The target is a DM13 domain-containing protein from Candidatus Peregrinibacteria, and the sequence used here may cover just one domain of it. The site centers on an acidic loop and the neighboring strands, and the binder is an antibody Fv.

Target sequence: MKKTLIASVALLTLTACQGKSGNEQELSYLLENPLFAERYSEAMVDTMVELEIYEDPITNDEAKMKIIDKTKEKWLEVAQKSRADQRNGSKGSFTAIKEFTTGEVLFSDGKIYISPDFVSAPGPSLHFFLSTVVDPRDAAFPDETAIDIGLMRSNLGTSRYDVTTDVEPIKYRTLVLFDTELERIYGFAQISPLYK

Starting Fv: VH: QVQLQQPGAELVKPGASVKLSCKASGYTLNNHFIHWVKQRPGRGLEWIGRIYFSLGITAYNEKFKSKATLTVDKPSSTAYMALSSLTSADSAVYYCARSASPHGFGLGYWGQGTTLTVSS VL: QAVVTQESALTTSPGETVTLTCRSSTGAVTDGNLANWVQEKPDHLFTGLIGGTSNRIPGVPARFSGSLIGDKAALTITGGQTEDEAIYFCALLLSGIRVFGGGTKLTVL

Predicted starting complex, target first:
């Protein structure tokens, strides 16, 4: 299985390396985000369970019930893995400052993940920054530790960003949504490990 | 190999203005801070301010806010500090310093300094 | 106005370990003050050594280390060499402003 998956991944990575926009909305790409994977997997299990609770006629088909049972089992495993991935990272929620900003953040394995319920007000040049400063309002922003992790890719829903600089997540506890043209802090999230 | 080039000396008259340069040779300053530091005889150092090179966003020591103006020119990889209304108290060596990495822990790499003399 | 205080002078010998300290008038020095250590050699030659309290700047010899000791930032030179004779400045981030200490002149005899 691992060797077959490695060969399949090698073929897919070659395609992905040449691929571009279109793939970022695919479910397989979205499931790489633990915040999305948790919510999707829970919804999948709930949907399957509701078929049984409300006695949908599909449950009278023995072959379909086997599929329902396997689906519940698979997606419970995805839920468990996604929660474990979150426990191994640092999490926080946005606090709105000057503009509407909501949602959750996960910093894990050199990536910033934005939750599916993320919403922000738009702006002409919104960037996410990582910083060691607890509250970005306490000093001039960007502060000396601030790392620009990129232009915000969407003001709605999940996204992810690579943090290419080697940083210590326990020190880099703040993700700031900052408009670089307005010089305006929209909101920030304090992120911390669940364990410790 | 990380080099910041500054002119060695400037001679100006009281009341004038001067624009000091700090140029990166052979690399980009994107995502780096450039700091400016004043050194007067007796070896004291004073932090003037910093500029986030790619965005031009500044922070100043309040003592220098009316004296110094920090700017950048991205195509030439050059940071500038303009000093206005010069007096003899402005005679000093002025350094620029780049953050050690893009996520910046202060004053990693220094220029050689520009000796500014304000004399009539 | 915050004041950052360093020893004015220290003397050491080759092979010995010496520790320079950096104190803030505003309170104990913490990781959030992002202590920087900078070396000045003759003819205004400034070299960054340590940033962010303990992070050695690339190319700096391993004998230089930064830490917090008690309520102060510290630069430790383990096995000092004659070439380490210099003036050492610390700079603390205090309320968004970098504040330099007066510098420590290290003599290596």
């Amino acid at each position: 299985m691992k060797k077959t998956l490695i060969a399949s991944v090698a073929l897919l990575t070659l395609t992905a390396c040449q691929g571009k926009s279109g793939n970022e909305q695919e479910l397989s790409y979205l499931l790489e985000n633990p915040l999305f994977a948790e919510r999707y997997s829970e919804a999948m299990v709930d949907t399957m369970v509701e078929l049984e609770i409300y006695e949908d006629p599909i449950t009278n088909d023995e072959a379909k019930m086997k599929i329902i049972d396997k689906t519940k089992e698979k997606w419970l495993e995805v839920a468990q893995k996604s929660r474990a991935d979150q426990r191994n990272g640092s999490k926080g929620s946005f606090t709105a400052i000057k503009e509407f900003t909501t949602g959750e953040v996960l910093f894990s394995d050199g990536k910033i993940y934005i939750s599916p319920d993320f919403v922000s007000a738009p702006g002409p040049s919104l960037h996410f920054f990582l910083s060691t400063v607890v509250d970005p309002r306490d000093a001039a922003f960007p502060d000396e530790t601030a790392i620009d992790i990129g232009l915000m890719r969407s003001n709605l829903g999940t996204s992810r960003y690579d943090v290419t600089t080697d940083v210590e997540p326990i020190k880099y506890r703040t993700l700031v949504l900052f408009d670089t043209e307005l010089e305006r802090i929209y909101g920030f999230a304090q992120i911390s490990p669940l364990y410790k | 190999q990380v080099q910041l080039q500054q002119p060695g000396a400037e001679l100006v008259k009281p009341g004038a203005s001067v624009k000091l340069s700090c140029k990166a040779s052979g690399y980009t300053l994107n995502n780096h801070f450039i700091h400016w530091v004043k050194q007067r005889p007796g070896r004291g150092l004073e932090w003037i301010g910093r500029i986030y090179f790619s965005l031009g966003i500044t922070a100043y020591n309040e003592k220098f806010k009316s004296k110094a103006t920090l700017t950048v020119d991205k195509p030439s990889s050059t940071a500038y500090m303009a000093l206005s209304s010069l007096t003899s108290a402005d005679s000093a060596v002025y350094y620029c310093a780049r953050s050690a990495s893009p996520h910046g822990f202060g004053l990693g790499y220094w220029g050689q300094g520009t000796t500014l003399t304000v004399s009539s | 106005q915050a004041v950052v205080t360093q020893e004015s002078a220290l003397t050491t010998s080759p092979g010995e370990t010496v520790t320079l300290t950096c104190r803030s008038s505003t309170g104990a020095v913490t990781d959030g003050n992002l202590a920087n250590w900078v070396q000045e050699k003759p003819d205004h030659l400034f070299t960054g050594l340590i940033g962010g309290t303990s992070n050695r700047i690339p190319g700096v010899p391993a004998r230089f280390s930064g830490s917090l000791i008690g309520d102060k930032a510290a630069l430790t030179i383990t096995g000092g060499q004659t070439e380490d004779e210099a003036i050492y400045f610390c700079a603390l981030l205090l309320s968004g402003i970098r504040v330099f200490g007066g510098g420590t002149k290290l003599t290596v005899l």

Numbering runs sequentially along each chain rather than following an antibody scheme. Binder residues are marked VH or VL, and unmarked residues belong to the target. All structures are models, and every gain, loss or retention of binding is assessed by computation, not measurement.

In the starting complex, VH F33, VH R50 and VL R98 gather around the loop stretch P142 to E144, and VL L34 touches T145. CDR-H2 reaches toward F178 and T180, while CDR-H3 lies near T165 and Y172. Each candidate is built on, and compared with, the best design so far, which we call the reference.

## Candidate 1: four positions across both chains

This candidate combines VH F33P with VL S54I, VL G96S and VL R98I. In the reference, VH F33 lies against P142, D143 and E144, and VL R98 forms a salt bridge with E144. VL S54 only grazes K171, and VL G96 has no consistent partner.

The set is computed to be strongly unfavorable. No reliable binding arrangement emerges, so there are no new contacts to inspect. Removing both an aromatic ring and a positive charge from around E144 is a plausible cause, but the four effects cannot be separated.

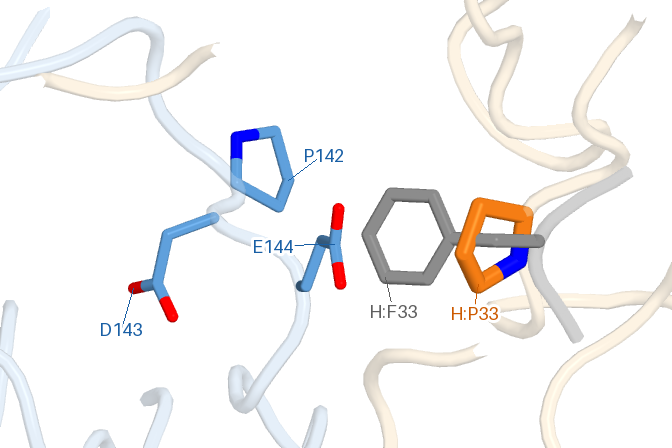
VH F33P near P142, D143 and E144, with the variant laid onto the earlier pose, the old side chain gray, the new one orange and target residues blue. Each close-up shows one of several predicted models, with close polar atoms joined by dashes; the discussion ignores those that don't recur across predictions.

## Candidate 2: VH P102Y

VH P102 sits in CDR-H3 and makes no lasting contact with the target. Replacing it with tyrosine is computed to be favorable, and this candidate becomes the reference.

VH Y102 packs against T165 and D166. Elsewhere, VH L55 picks up F129 and VH I57 picks up T180, while VH H103 lets go of I147. The larger ring probably reaches surface that proline cannot, although the scattered changes suggest that a resettling of the interface also contributes.

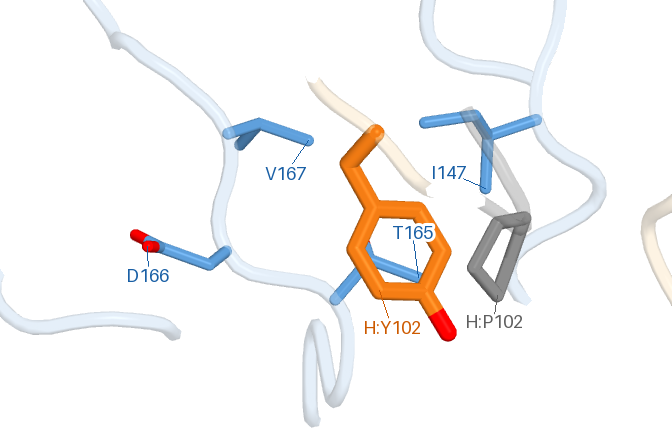
VH P102Y with I147, T165, D166 and V167, the old binder laid onto the new pose.

## Candidate 3: VH L55T

In CDR-H2, VH L55 rests on F129 and T180. The substitution to threonine is computed to be unfavorable.

VH T55 keeps T180 but no longer reaches F129. A shorter, more polar side chain is probably a poorer partner for that phenyl ring, so leucine stays.

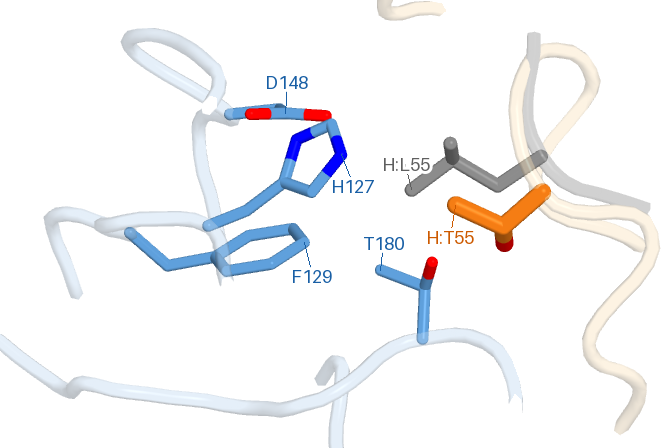
VH L55T among H127, F129, D148 and T180.

## Candidate 4: VL G52I

VL G52, in CDR-L2, has no regular contact with the target. Putting isoleucine here is computed to be unfavorable.

The new side chain just brushes T145, and VL N55 gains a hydrogen bond to K171. In exchange, VH F105 loses its packing on T145 and Y172, and VH I57 loses T180. The added bulk seems to disturb how the heavy chain sits, at a cost the new contacts do not repay.

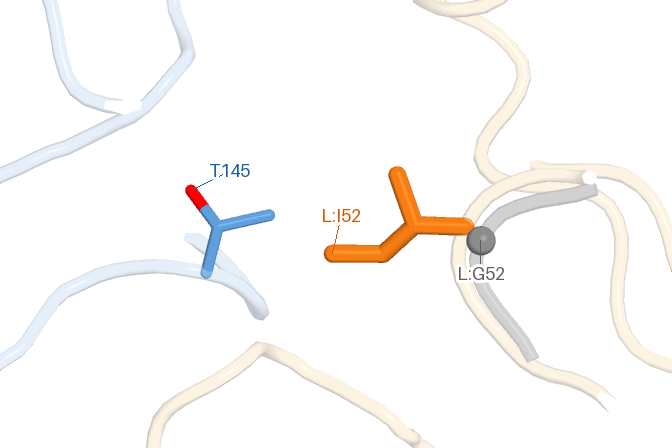
VL G52I beside T145.

## Candidate 5: VH I57Y

VH I57, in CDR-H2, nestles among P142, F178, T180 and E183. Tyrosine in its place is computed to be strongly unfavorable, and the complex cannot be modelled with confidence.

The proline, the phenyl ring and the threonine methyl offer a partly nonpolar recess. A long, rigid aromatic side chain may simply not fit it.

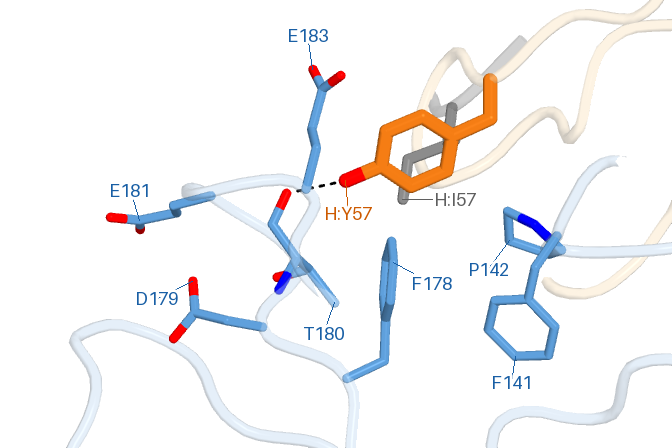
VH I57Y with surrounding target residues, including P142, F178, T180 and E183.

## Candidate 6: three VH positions and one in VL

Here VH R50Y, VH I57T, VH H103K and VL R98H arrive together. VH R50 hydrogen-bonds to the backbone of A140 and P142 and lies along D143 and E144. VH I57 occupies its recess by F178, VH H103 skims D166, and VL R98 packs and pairs with E144.

Together they are computed to be strongly unfavorable, and the Fv finds no dependable placement. Both arginines facing the acidic loop are gone, which the new lysine is unlikely to offset from its different position. This candidate alone cannot apportion the blame.

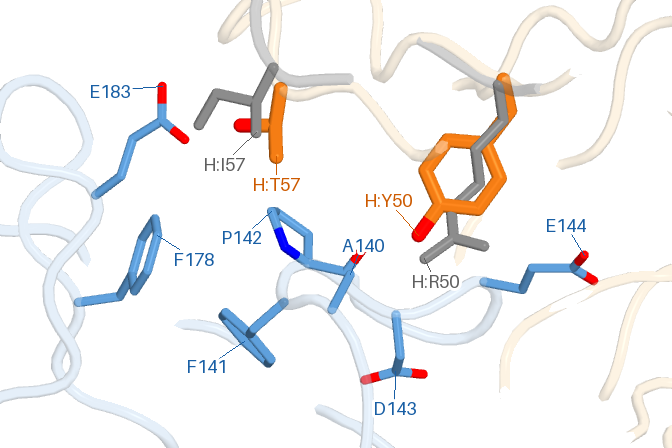
VH R50Y and VH I57T near A140 to E144, F178 and E183, with the variant laid onto the earlier pose.

## Candidate 7: VH I57S

Serine now replaces VH I57, the residue that contacts P142, F178, T180 and E183. This substitution is computed to be strongly unfavorable, again without a trustworthy model of the complex.

Serine probably leaves the recess underfilled and presents a hydroxyl to nonpolar surface. Taken with the tyrosine result, this suggests a narrow preference in size and chemistry.

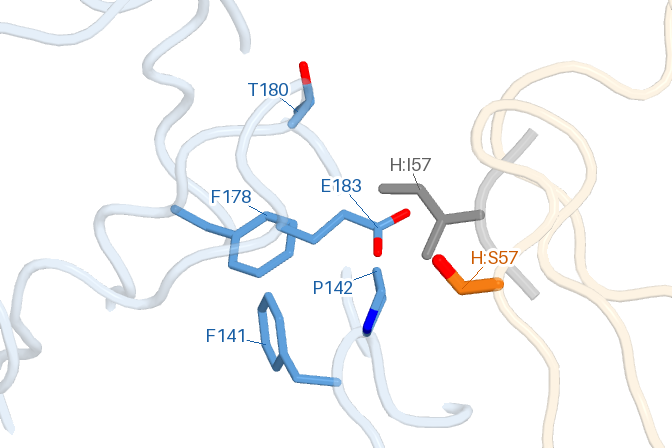
VH I57S facing F141, P142, F178, T180 and E183.

## Candidate 8: VH R50Y

This time tyrosine replaces VH R50 on its own, at the position that binds the backbone of A140 and P142 and flanks D143 and E144. The single substitution is computed to be strongly unfavorable, leaving no well-defined complex.

Arginine can donate several hydrogen bonds to backbone carbonyls while complementing nearby carboxylates, and tyrosine cannot do both. This substitution could by itself account for candidate 6, though that does not clear the other three.

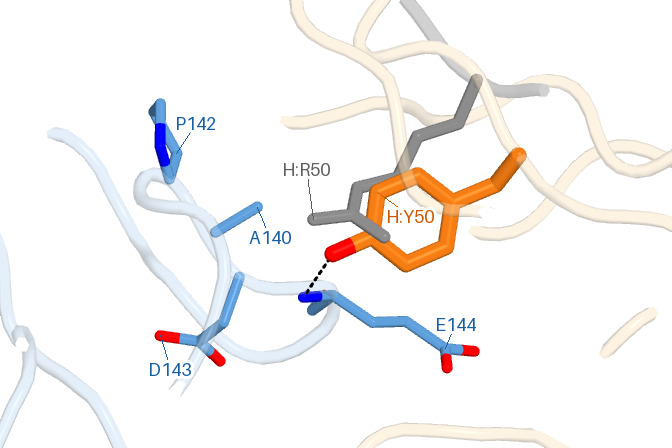
VH R50Y next to A140, P142, D143 and E144.

## Candidate 9: VH Y102H

VH Y102 covers T165 and D166. Histidine here is computed to be essentially neutral, so the reference keeps its tyrosine.

VH H102 holds T165 but not D166, and VH H103 takes over from VH F105 against Y172. Either aromatic ring appears adequate, which suggests that the D166 contact is dispensable.

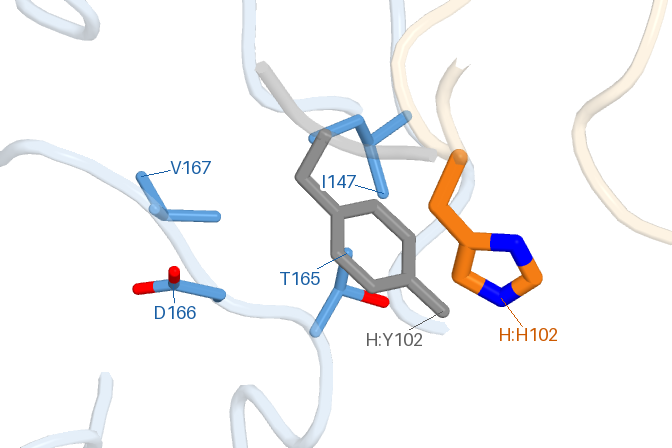
VH Y102H with I147, T165, D166 and V167.

## Candidate 10: VL L34F

VL L34, in CDR-L1, leans on T145. Enlarging it to phenylalanine is computed to be unfavorable.

VL F34 still packs on T145, so the contacts do not explain the result. The ring gains no new partner and may be harder to accommodate than leucine.

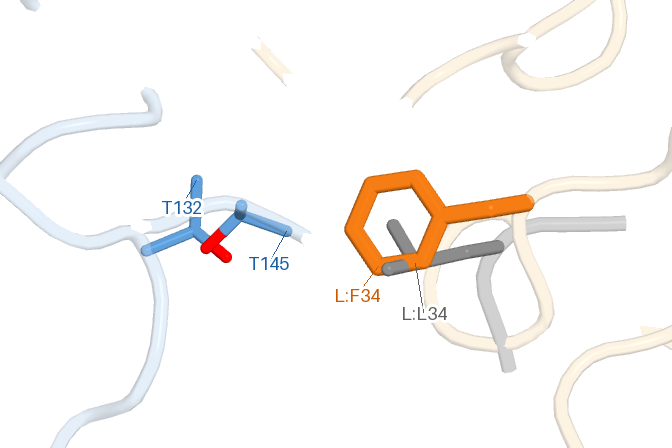
VL L34F near T132 and T145.

## Candidate 11: VH F33A

The ring of VH F33, in CDR-H1, spans P142, D143 and E144. Trimming it to alanine is computed to be strongly unfavorable, and no convincing bound pose remains.

Aromatic rings pack well against proline and exposed peptide backbone, and a methyl group offers little of that surface. The loop probably depends on this platform, which is also consistent with candidate 1.

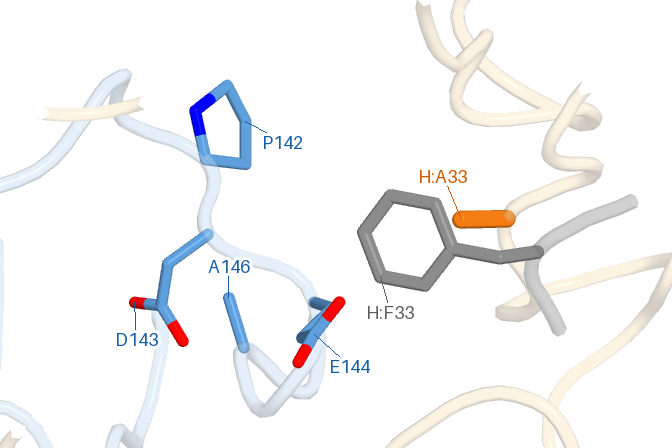
VH F33A against P142, D143, E144 and A146.

## Candidate 12: VL L34D

Aspartate now takes the place of VL L34, whose partner is T145. The change is computed to be strongly unfavorable, and the position of the Fv becomes uncertain.

The substitution removes nonpolar surface and places a carboxylate near an already acidic loop. Either lost packing or repulsion from E144 could be responsible.

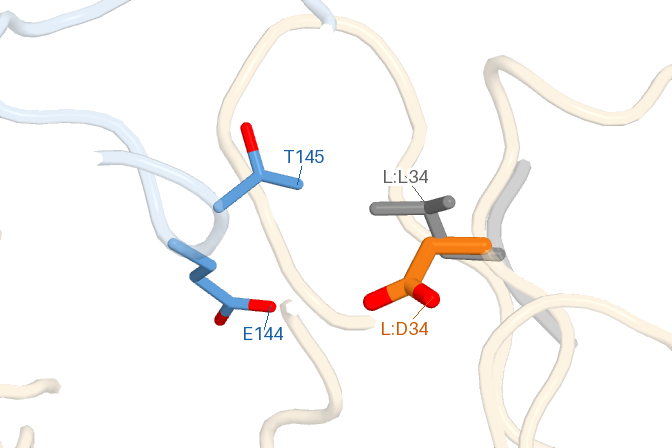
VL L34D close to E144 and T145.

## Candidate 13: VL L34T

Threonine, which is small and uncharged, replaces the same VL L34 opposite T145. It too is computed to be strongly unfavorable and yields no reliable complex.

Charge is therefore not needed to explain the trouble at this position. Both short polar residues fare much worse than leucine, while phenylalanine costs less, so a nonpolar side chain of about leucine's size seems to suit it best.

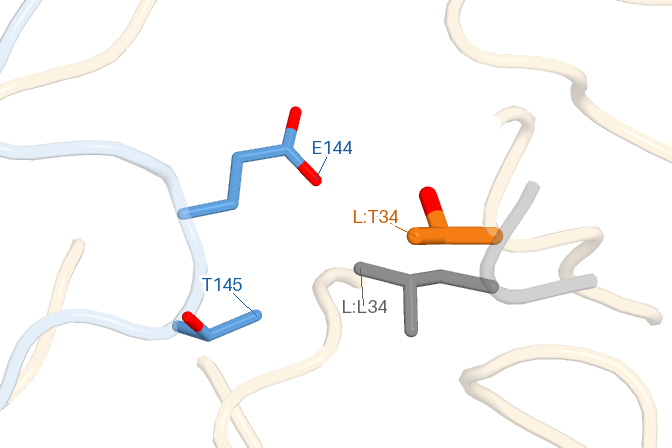
VL L34T alongside E144 and T145.

## Candidate 14: VH I57L

Leucine replaces its isomer VH I57 amid P142, F178, T180 and E183. This substitution is computed to be favorable and joins VH P102Y in the reference.

VH L57 retains P142, T180 and E183, but the F178 contact drops out, as does that between VL L34 and T145. The contacts therefore do not account for the gain. Leucine preserves the volume and nonpolar character that tyrosine and serine alter, and its different branching may sit more comfortably.

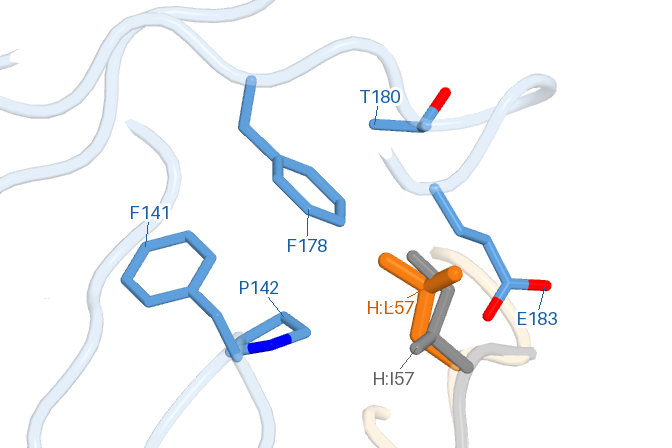
VH I57L with F141, P142, F178, T180 and E183.

## Candidate 15: four positions in the VH loops

This candidate brings together VH H32D, VH Y52F, VH S101T and VH G104P. Of the old residues, only VH Y52 engages the target steadily, packing on P142 and D148 and hydrogen-bonding to the D148 backbone.

The combination is computed to be favorable and becomes the reference. VH F52 keeps the packing without the hydrogen bond. VH T101 now lies against E144, T145 and A146, hydrogen-bonds to the A146 backbone, and uses its own backbone to bond with Y172. VL L34 regains T145, while VH D32 and VH P104 make no steady target contact.

The threonine is the most visible addition, and the proline might stiffen CDR-H3. None of the four is tested alone, however, so the credit belongs to the set.

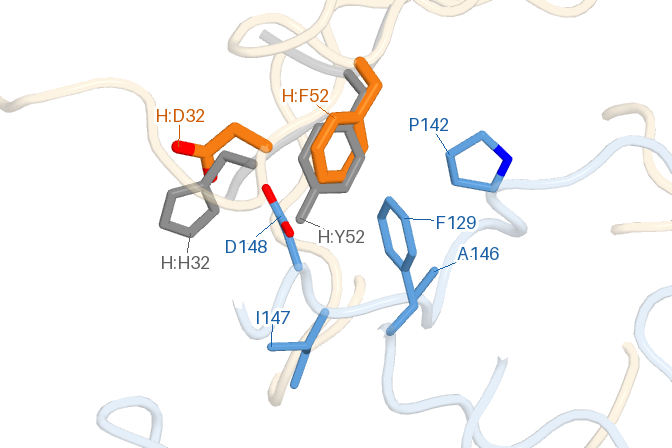
VH Y52F and VH H32D with F129, P142, A146, I147 and D148.

## The resulting design and its site

Candidate 15 is the best design overall. It carries VH H32D, Y52F, I57L, S101T, P102Y and G104P, with VL unchanged. Its modelled interface is confident, and it is computed to be far more favorable than the start.

Final Fv: VH: QVQLQQPGAELVKPGASVKLSCKASGYTLNNDFIHWVKQRPGRGLEWIGRIFFSLGLTAYNEKFKSKATLTVDKPSSTAYMALSSLTSADSAVYYCARSATYHPFGLGYWGQGTTLTVSS VL: QAVVTQESALTTSPGETVTLTCRSSTGAVTDGNLANWVQEKPDHLFTGLIGGTSNRIPGVPARFSGSLIGDKAALTITGGQTEDEAIYFCALLLSGIRVFGGGTKLTVL

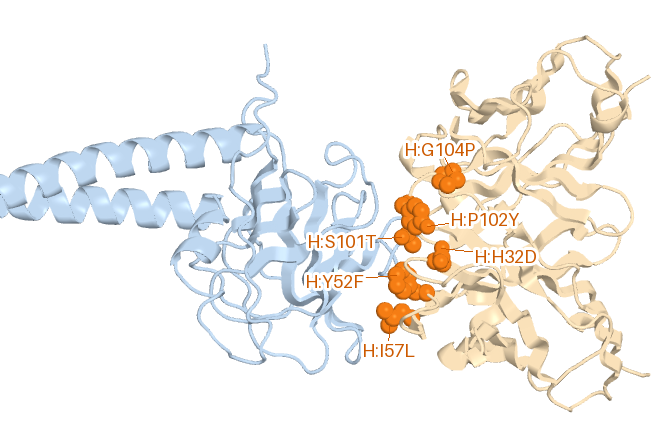
The whole final complex, with the target pale blue, the binder pale orange and the side chains that differ from the start as orange spheres.

The predictions favor a binder that encloses the loop from P142 to A146. They call for an aromatic platform at VH 33 and arginine at VH 50, which bonds to the P142 backbone and, in the final model, forms a salt bridge with E144. VL R98 pairs with E144 as well, though it is never changed alone.

Around that core, the models prefer leucine at VH 55 against F129, at VL 34 against T145, and at VH 57 in the recess by P142 and F178, whose ring it touches in the final complex. Tyrosine or histidine at VH 102 covers T165. VH F52 on P142 and D148, and VH T101 along the loop, are supported only as part of their group.

The predictions disfavor short polar residues at any of the three leucine positions, aromatic rings at VH 57 or VL 34, and isoleucine's bulk at VL 52. They also weigh heavily against stripping the ring from VH 33 or trading away the arginine at VH 50.